# Shaping a minibinder against an NlpC/P60 family protein

The target was an NlpC/P60 family protein from Pseudomonadota, possibly a single domain of a longer chain. Its binding site was a surface of strands bordered by loops and part of a helix, and the binder was a 74-residue miniprotein.

Target sequence: MPYIAGNPRKFVDESVGNGQCVAYARAAAQMPHTAAWQRGTLVKGNLDLQPGTAIATFDDNGHYGNHTDGRSHVAIYLGQDASGIRVLDQWVAHKRDQAGHKITVPQPVHERIILFRKAPRVENNGDNYYVVE

Starting binder: MKIKAVYHPDIGKLFRLSDEEEIEFFNKNFNKKFKSIEEVEEFVLSNQLYSEKNDVVRLKLKDGSKINVYLEED

In silico complex, binder last:
Amino acid sequence: MPYIAGNPRKFVDESVGNGQCVAYARAAAQMPHTAAWQRGTLVKGNLDLQPGTAIATFDDNGHYGNHTDGRSHVAIYLGQDASGIRVLDQWVAHKRDQAGHKITVPQPVHERIILFRKAPRVENNGDNYYVVE
Amino acid sequence: MKIKAVYHPDIGKLFRLSDEEEIEFFNKNFNKKFKSIEEVEEFVLSNQLYSEKNDVVRLKLKDGSKINVYLEED
Repeated sequence: MPYIAGNPRKFVDESVGNGQCVAYARAAAQMPHTAAWQRGTLVKGNLDLQPGTAIATFDDNGHYGNHTDGRSHVAIYLGQDASGIRVLDQWVAHKRDQAGHKITVPQPVHERIILFRKAPRVENNGDNYYVVE
Repeated sequence: MKIKAVYHPDIGKLFRLSDEEEIEFFNKNFNKKFKSIEEVEEFVLSNQLYSEKNDVVRLKLKDGSKINVYLEED
């Protein structure tokens, strides 16, 4: 059974937990630890999919791999069209200041589109998203 | 790097305007005098953050609203 966020916008403009994508999705949709996640149906083209549904990338073996190199991402589905999937998610980014110091820059929960496009990283292709069950 | 599309969540719309229209949009919203799309693209790139999870540049407009700019390699 899919995990559904009843109020996906509850955390808009907040960073949940450690700021990583899993922390938001788990809080919003009451998801178990990632080891329990199973790859469900493909998101692209599933126009009956309920807003609030948790969606994620999966490894070829059907597991959520918790990778940090762009292969793993989880988000809350809001809808889709020919251009991509509208989601709510969060992550942590980095920049360097003028002195060269690495600064952590949380990217709080906010709406974006995951485009249907040919991109090098798995998480940046909307084609790679499945319902989490 | 080229601008592929812009998403404005408050409008709920993904768009790619003509280069001239994009220049006007960015000049207005960031109080700039860009003369070419290349200058706009350099501005967007200067705001890029490094992340393993995201390939989008998020910008805050003068009115406080946010947009997401998607870039694509040349």

At the start, the binder's first and fourth strands lay against target E111 to R117, while its loop at positions 49 to 55 reached around target W91. Every structure and verdict here came from computation, with no affinity measured. Each design was built on, and compared with, the best one so far, called the template.

## Polar contacts on the fourth strand and the loop

Changing K to I at binder position 66 was predicted to be neutral for binding. The lysine had formed a salt bridge with target D13, whereas isoleucine rested against target H110. Binder N68 also lost its hydrogen bond to the backbone of target E111. The new packing may have offset the polar losses, and the starting binder remained the template.

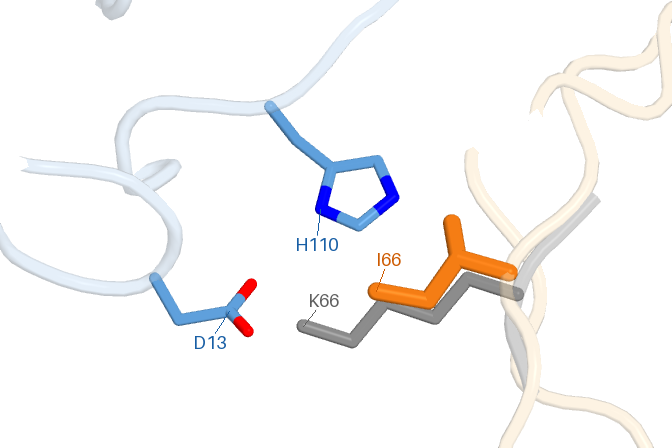
K to I at position 66, with the old side chain in gray, the new one in orange, and target D13 and H110 in blue. Here and below, any dashes link polar atoms that lie close in one sampled model; the discussion ignores those that don't recur across predictions.

For N to Q at loop position 54, the computed call was no difference. Both amides touched target W91, but a backbone hydrogen bond to target E123 gave way to a side-chain bond to target R112, and binder K53 left W91. This looked like an even trade, and the change was not kept.

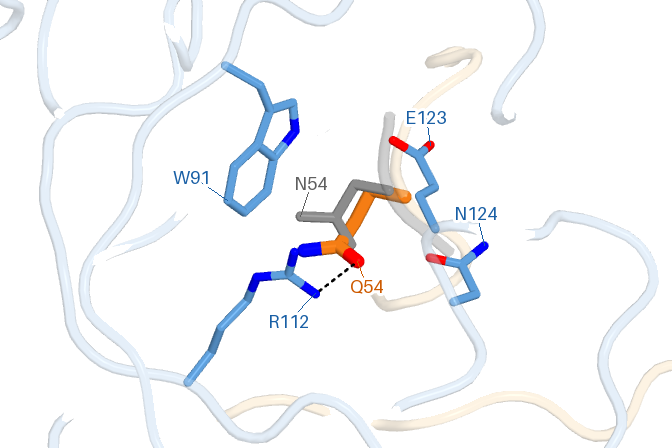
N to Q at position 54, with target W91, R112, E123 and N124.

## The first helix and the fourth strand

With E to Y at position 22, predicted binding improved greatly, and this design became the template. Neither residue, sitting in the binder's first helix, made a steady contact with the target, so the contacts did not explain the gain. An indirect effect on the binder's own fold was one possibility.

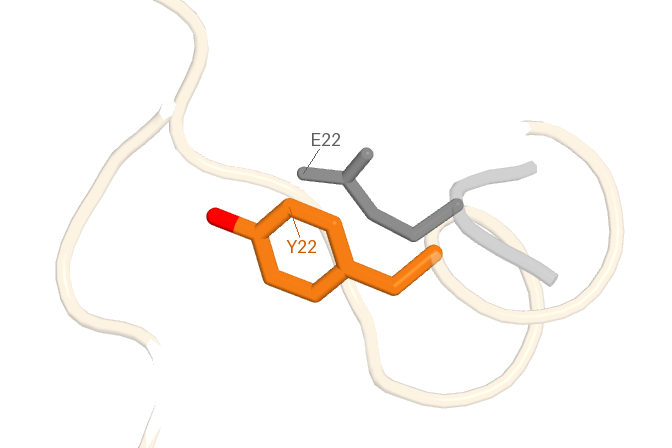
E to Y at position 22, with no target residue near enough to draw.

L to S at position 71 left predicted affinity diminished versus the template. Both residues only grazed target R117 from the fourth strand, which offered no explanation. A small polar serine may have supported the strand less well, and leucine stayed.

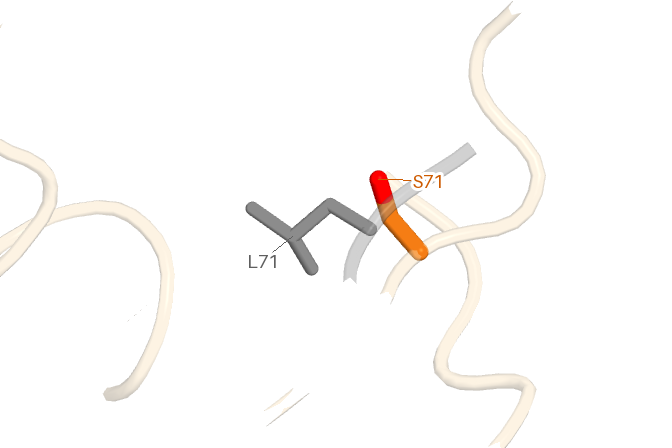
L to S at position 71, with no target residue within drawing range.

## Around target W91

R to P at position 58 was worth a look, because it severely impaired modelled binding. The arginine, on the third strand, had lain against target W91 and hydrogen-bonded to the backbone of target P108. Proline merely brushed target Q107, and the binder's loop rearranged its hydrogen bonds. Proline lacks both arginine's reach and a backbone NH, so it may have disturbed the strand as well as giving up contacts.

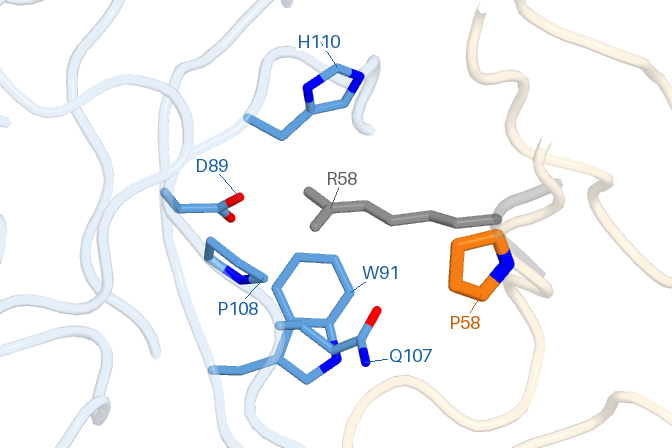
R to P at position 58, with target D89, W91, Q107, P108 and H110.

The design combining S to D at position 51 with R to I at position 58 was one to drop, as it was predicted to bind worse. Binder S51 had touched target A93 and bonded through its backbone to target R121, while R58 had engaged target W91 and P108. Neither replacement held a steady contact, and the binder sat differently on the target. The loss could not be assigned to either change alone.

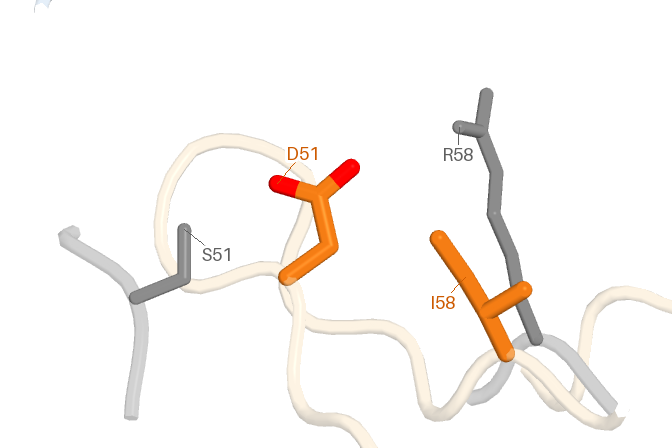
S to D at position 51 and R to I at position 58, with the old binder laid onto the new pose and no target residue close enough to draw.

K to V at loop position 53 was neutral for predicted binding, and lysine was retained. Valine still touched target W91, but gave up the contacts with target E123 and the hydrogen bond to the backbone of target S72. Binder N54 also lost its bond to E123. Those polar links therefore seemed dispensable in this template.

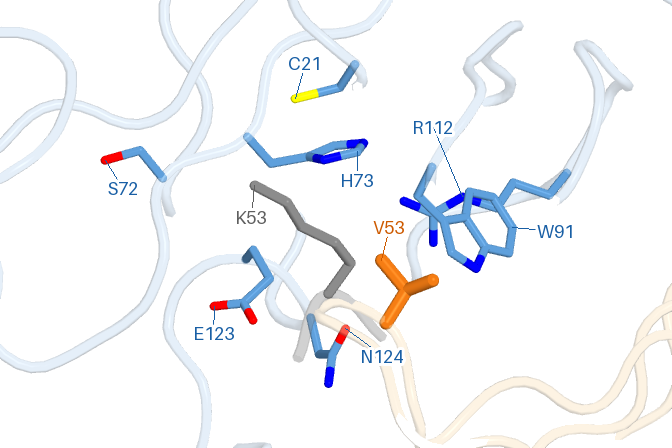
K to V at position 53, with target residues including S72, H73, W91 and E123.

For N to D at position 54, the computed call was worse. Asparagine had lain against target W91 and R112, with a backbone hydrogen bond to target E123. Aspartate instead formed a salt bridge with target R121, and binder V56 lost touch with W91. The new charge pair apparently did not repay the lost packing in this template.

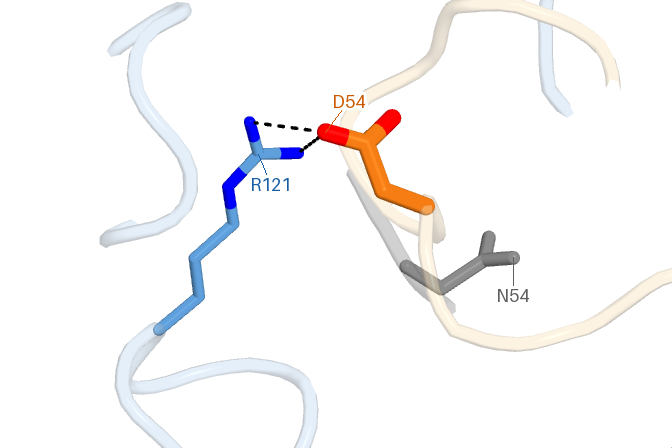
N to D at position 54, with target R121 and the old binder laid onto the new pose.

Predicted binding improved with V to L at position 56, which was carried forward. Both third-strand residues met target W91, and the longer leucine may have fitted the indole ring better. The loop shifted too: binder K53 exchanged its hydrogen bonds to target S72 and E123 for one to target H73, and binder N54 left W91. The source of the gain was therefore uncertain.

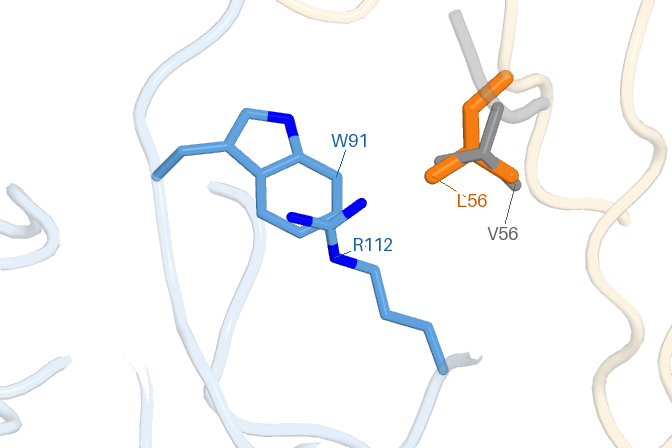
V to L at position 56, with target W91 and R112.

After R to F at position 58, predicted affinity stood far below the template's. Phenylalanine kept contact with target W91, added target H110 and removed a positive charge close to target R112. However, binder Y7 lost its packing against target E111, and binder N68 lost its hydrogen bond to that residue's backbone. The rigid ring may have displaced the neighbouring strands where flexible arginine had not.

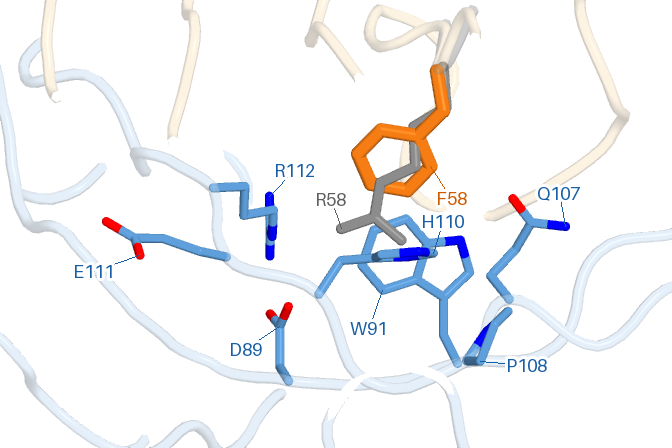
R to F at position 58, with target residues including W91, H110, E111 and R112.

## The loop and the adjoining third strand

E to P at position 52 deserved attention, because it improved predicted binding, and it entered the template. Glutamate had touched target G70 and E123, placing two negative charges close together. Proline nestled against target D69 and G70, and its backbone bonded to target N124 in place of R121. Binder N54 gained a hydrogen bond to N124, and the backbone of binder L71 gained one to target R117. Relief of repulsion and a stiffer loop were both plausible causes.

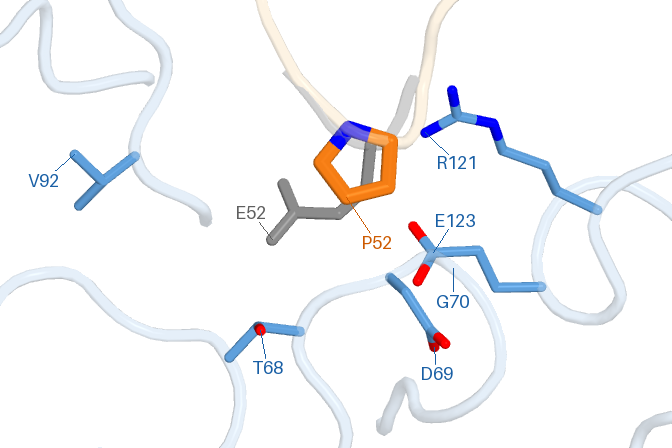
E to P at position 52, with target residues including D69, G70, R121 and E123.

The design with L to Y at position 56 was dropped, with far worse predicted binding. Tyrosine still met target W91, and it added packing against target R112 and a hydrogen bond to target H110. Meanwhile, binder P52 came away from target G70, and binder K53 from R112. The space seemed to suit leucine better than valine, yet to be too tight for a large aromatic ring.

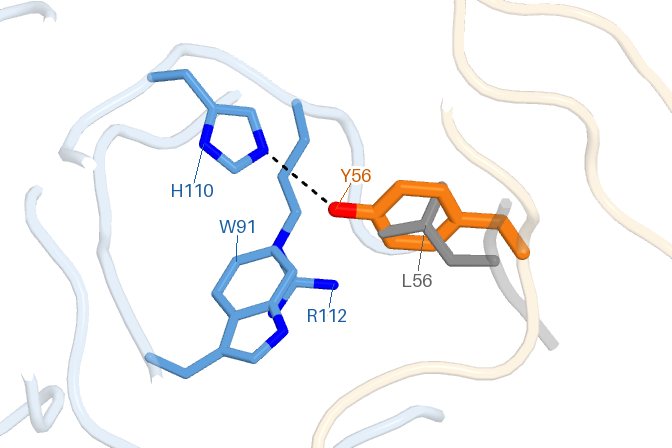
L to Y at position 56, with target W91, H110 and R112.

P to Y at position 52 was predicted to be unfavorable for binding. Tyrosine kept proline's contacts, reached target T68 and R121, and hydrogen-bonded to the T68 backbone. But the bonds from binder N54 to target N124 and from binder L71 to target R117, which had arrived with proline, disappeared. This suggested that loop shape mattered more here than extra contact surface.

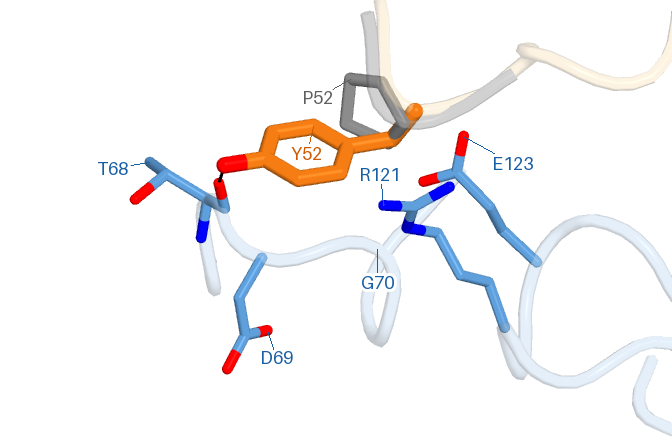
P to Y at position 52, with target T68, D69, G70, R121 and E123.

## Nonpolar patches at target I113 and V105

For Y to F at position 7, the computed call was no difference, and tyrosine stayed. Without its hydroxyl, this first-strand residue lost its hydrogen bond and packing with target E111, but still lay against target R112 and I113 and now touched target R86. Binder N54 also lost its bond to target N124. The ring appeared to matter more than the hydroxyl.

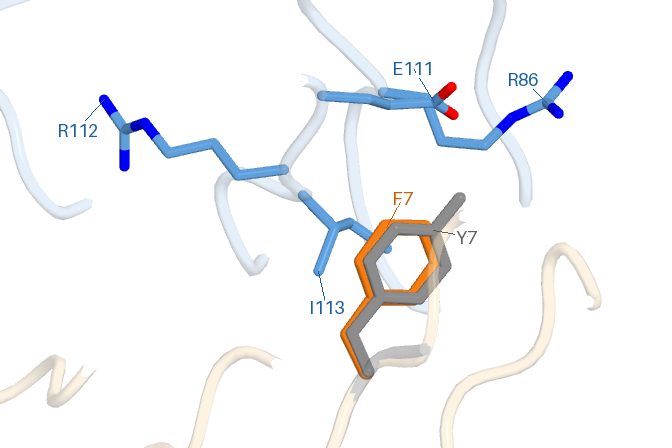
Y to F at position 7, with target R86, E111, R112 and I113.

Predicted binding worsened sharply with L to K at loop position 49. Leucine had covered target A93, K95 and V105, whereas lysine reached only A93 and V105. Farther away, binder D55 and L71 lost contacts with target R117, and binder R16 lost a hydrogen bond to target S83. A positive charge probably sat poorly on a largely nonpolar patch with a lysine of its own.

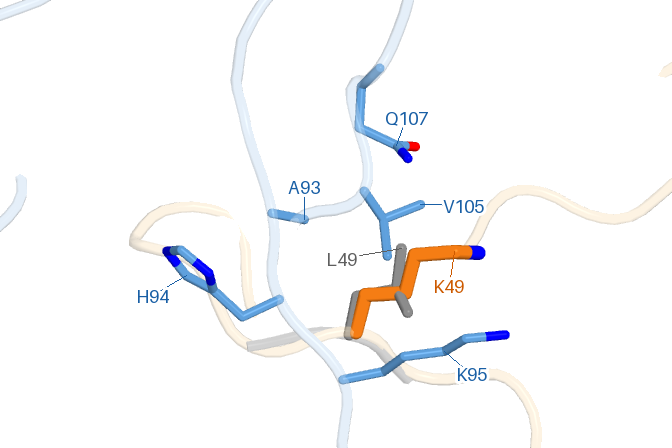
L to K at position 49, with target A93, H94, K95, V105 and Q107.

## The surface from target E111 to N124

N to D at position 54, together with N to V at position 68, raised predicted affinity above the template's, and both were carried forward. Aspartate kept asparagine's contacts with target R121 and N124 while adding a salt bridge to R121. Valine, a residue well suited to strands, gave up the hydrogen bond to the backbone of target E111 and only skimmed E111 and R112.

Aspartate alone had fared worse in an earlier template, where it cost packing against target W91. Here position 54 already faced R121, so the salt bridge may have come more cheaply. Neither change was tested alone on this template, however, so the credit belonged to the pair.

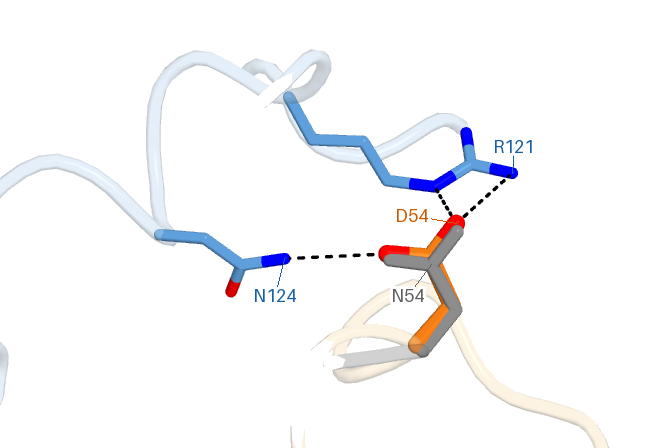
N to D at position 54, with target R121 and N124.

L to V at position 71 merited a look, because it greatly impaired predicted binding. Leucine's backbone had hydrogen-bonded to target R117, but with valine the binder could not be placed reliably, leaving no contacts to interpret. Since serine had also done worse, leucine's size and shape may have helped hold this strand in position.

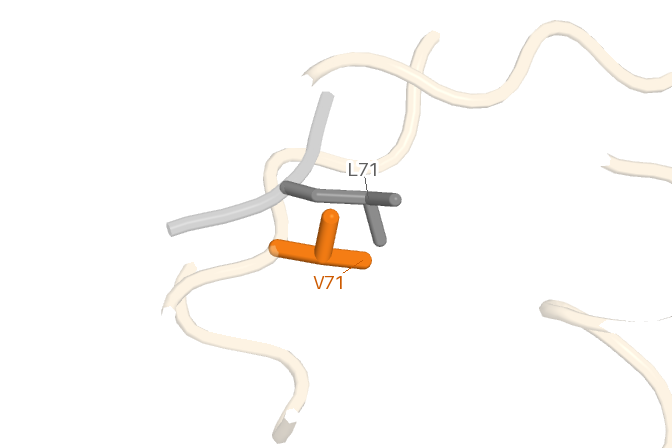
L to V at position 71, with no target residue close enough to show.

The design with D to I at loop position 55 was set aside, as it was expected to bind worse. Aspartate had formed a salt bridge with target R117 and touched target N124, while isoleucine found no steady partner. Binder K4, P52 and D54 also lost packing. Gains elsewhere, including binder Y7 against target R86, apparently could not make up for these losses.

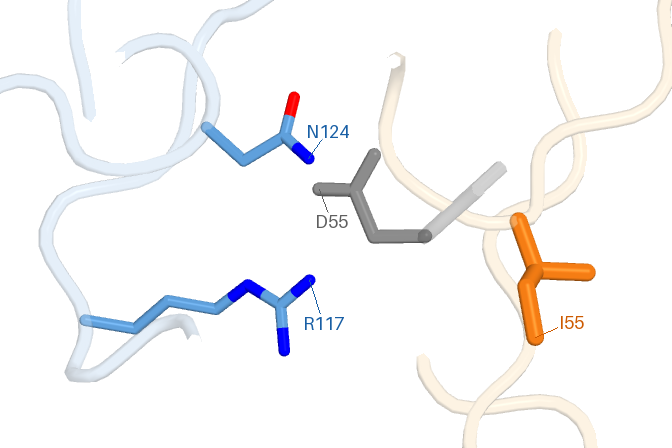
D to I at position 55, with target R117 and N124.

## The whole interface

The best design carried E to Y at position 22, E to P at 52, N to D at 54, V to L at 56 and N to V at 68. It was predicted to bind far better than the start, and its interface was modelled with confidence.

Final binder: MKIKAVYHPDIGKLFRLSDEEYIEFFNKNFNKKFKSIEEVEEFVLSNQLYSPKDDLVRLKLKDGSKIVVYLEED

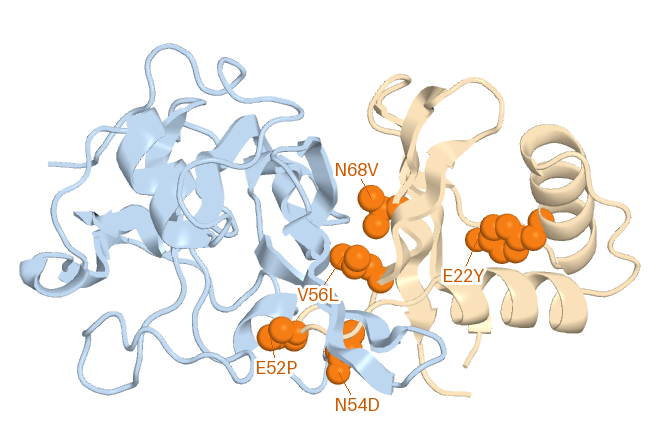
The whole final complex, with the target in pale blue, the binder in pale orange and side chains that differ from the start as orange spheres.

The predictions favored a binder whose loop matched the target in shape and charge. That meant leucine rather than lysine at 49, against target A93, K95 and V105, and proline rather than glutamate or tyrosine at 52, beside target D69 and G70. Aspartate at 55 was preferred opposite target R117. Aspartate at 54, opposite target R121, was favored only in the later template and in company with valine at 68.

On the binder's strands, the predictions favored arginine at 58 against target W91 and a medium-sized aliphatic side chain at 56, although L56 made no steady target contact in the final model. Aromatic rings at 7 and 70 covered target I113, with phenylalanine tolerated at 7 and position 70 never varied. Tyrosine at 22 and leucine at 71 were preferred for reasons their side-chain contacts did not reveal, while 53 and 66 each tolerated a nonpolar replacement.

By these predictions, the things to avoid were proline or phenylalanine at 58, tyrosine at 52 or 56, a positive charge at 49, loss of the acid at 55 and a smaller residue at 71.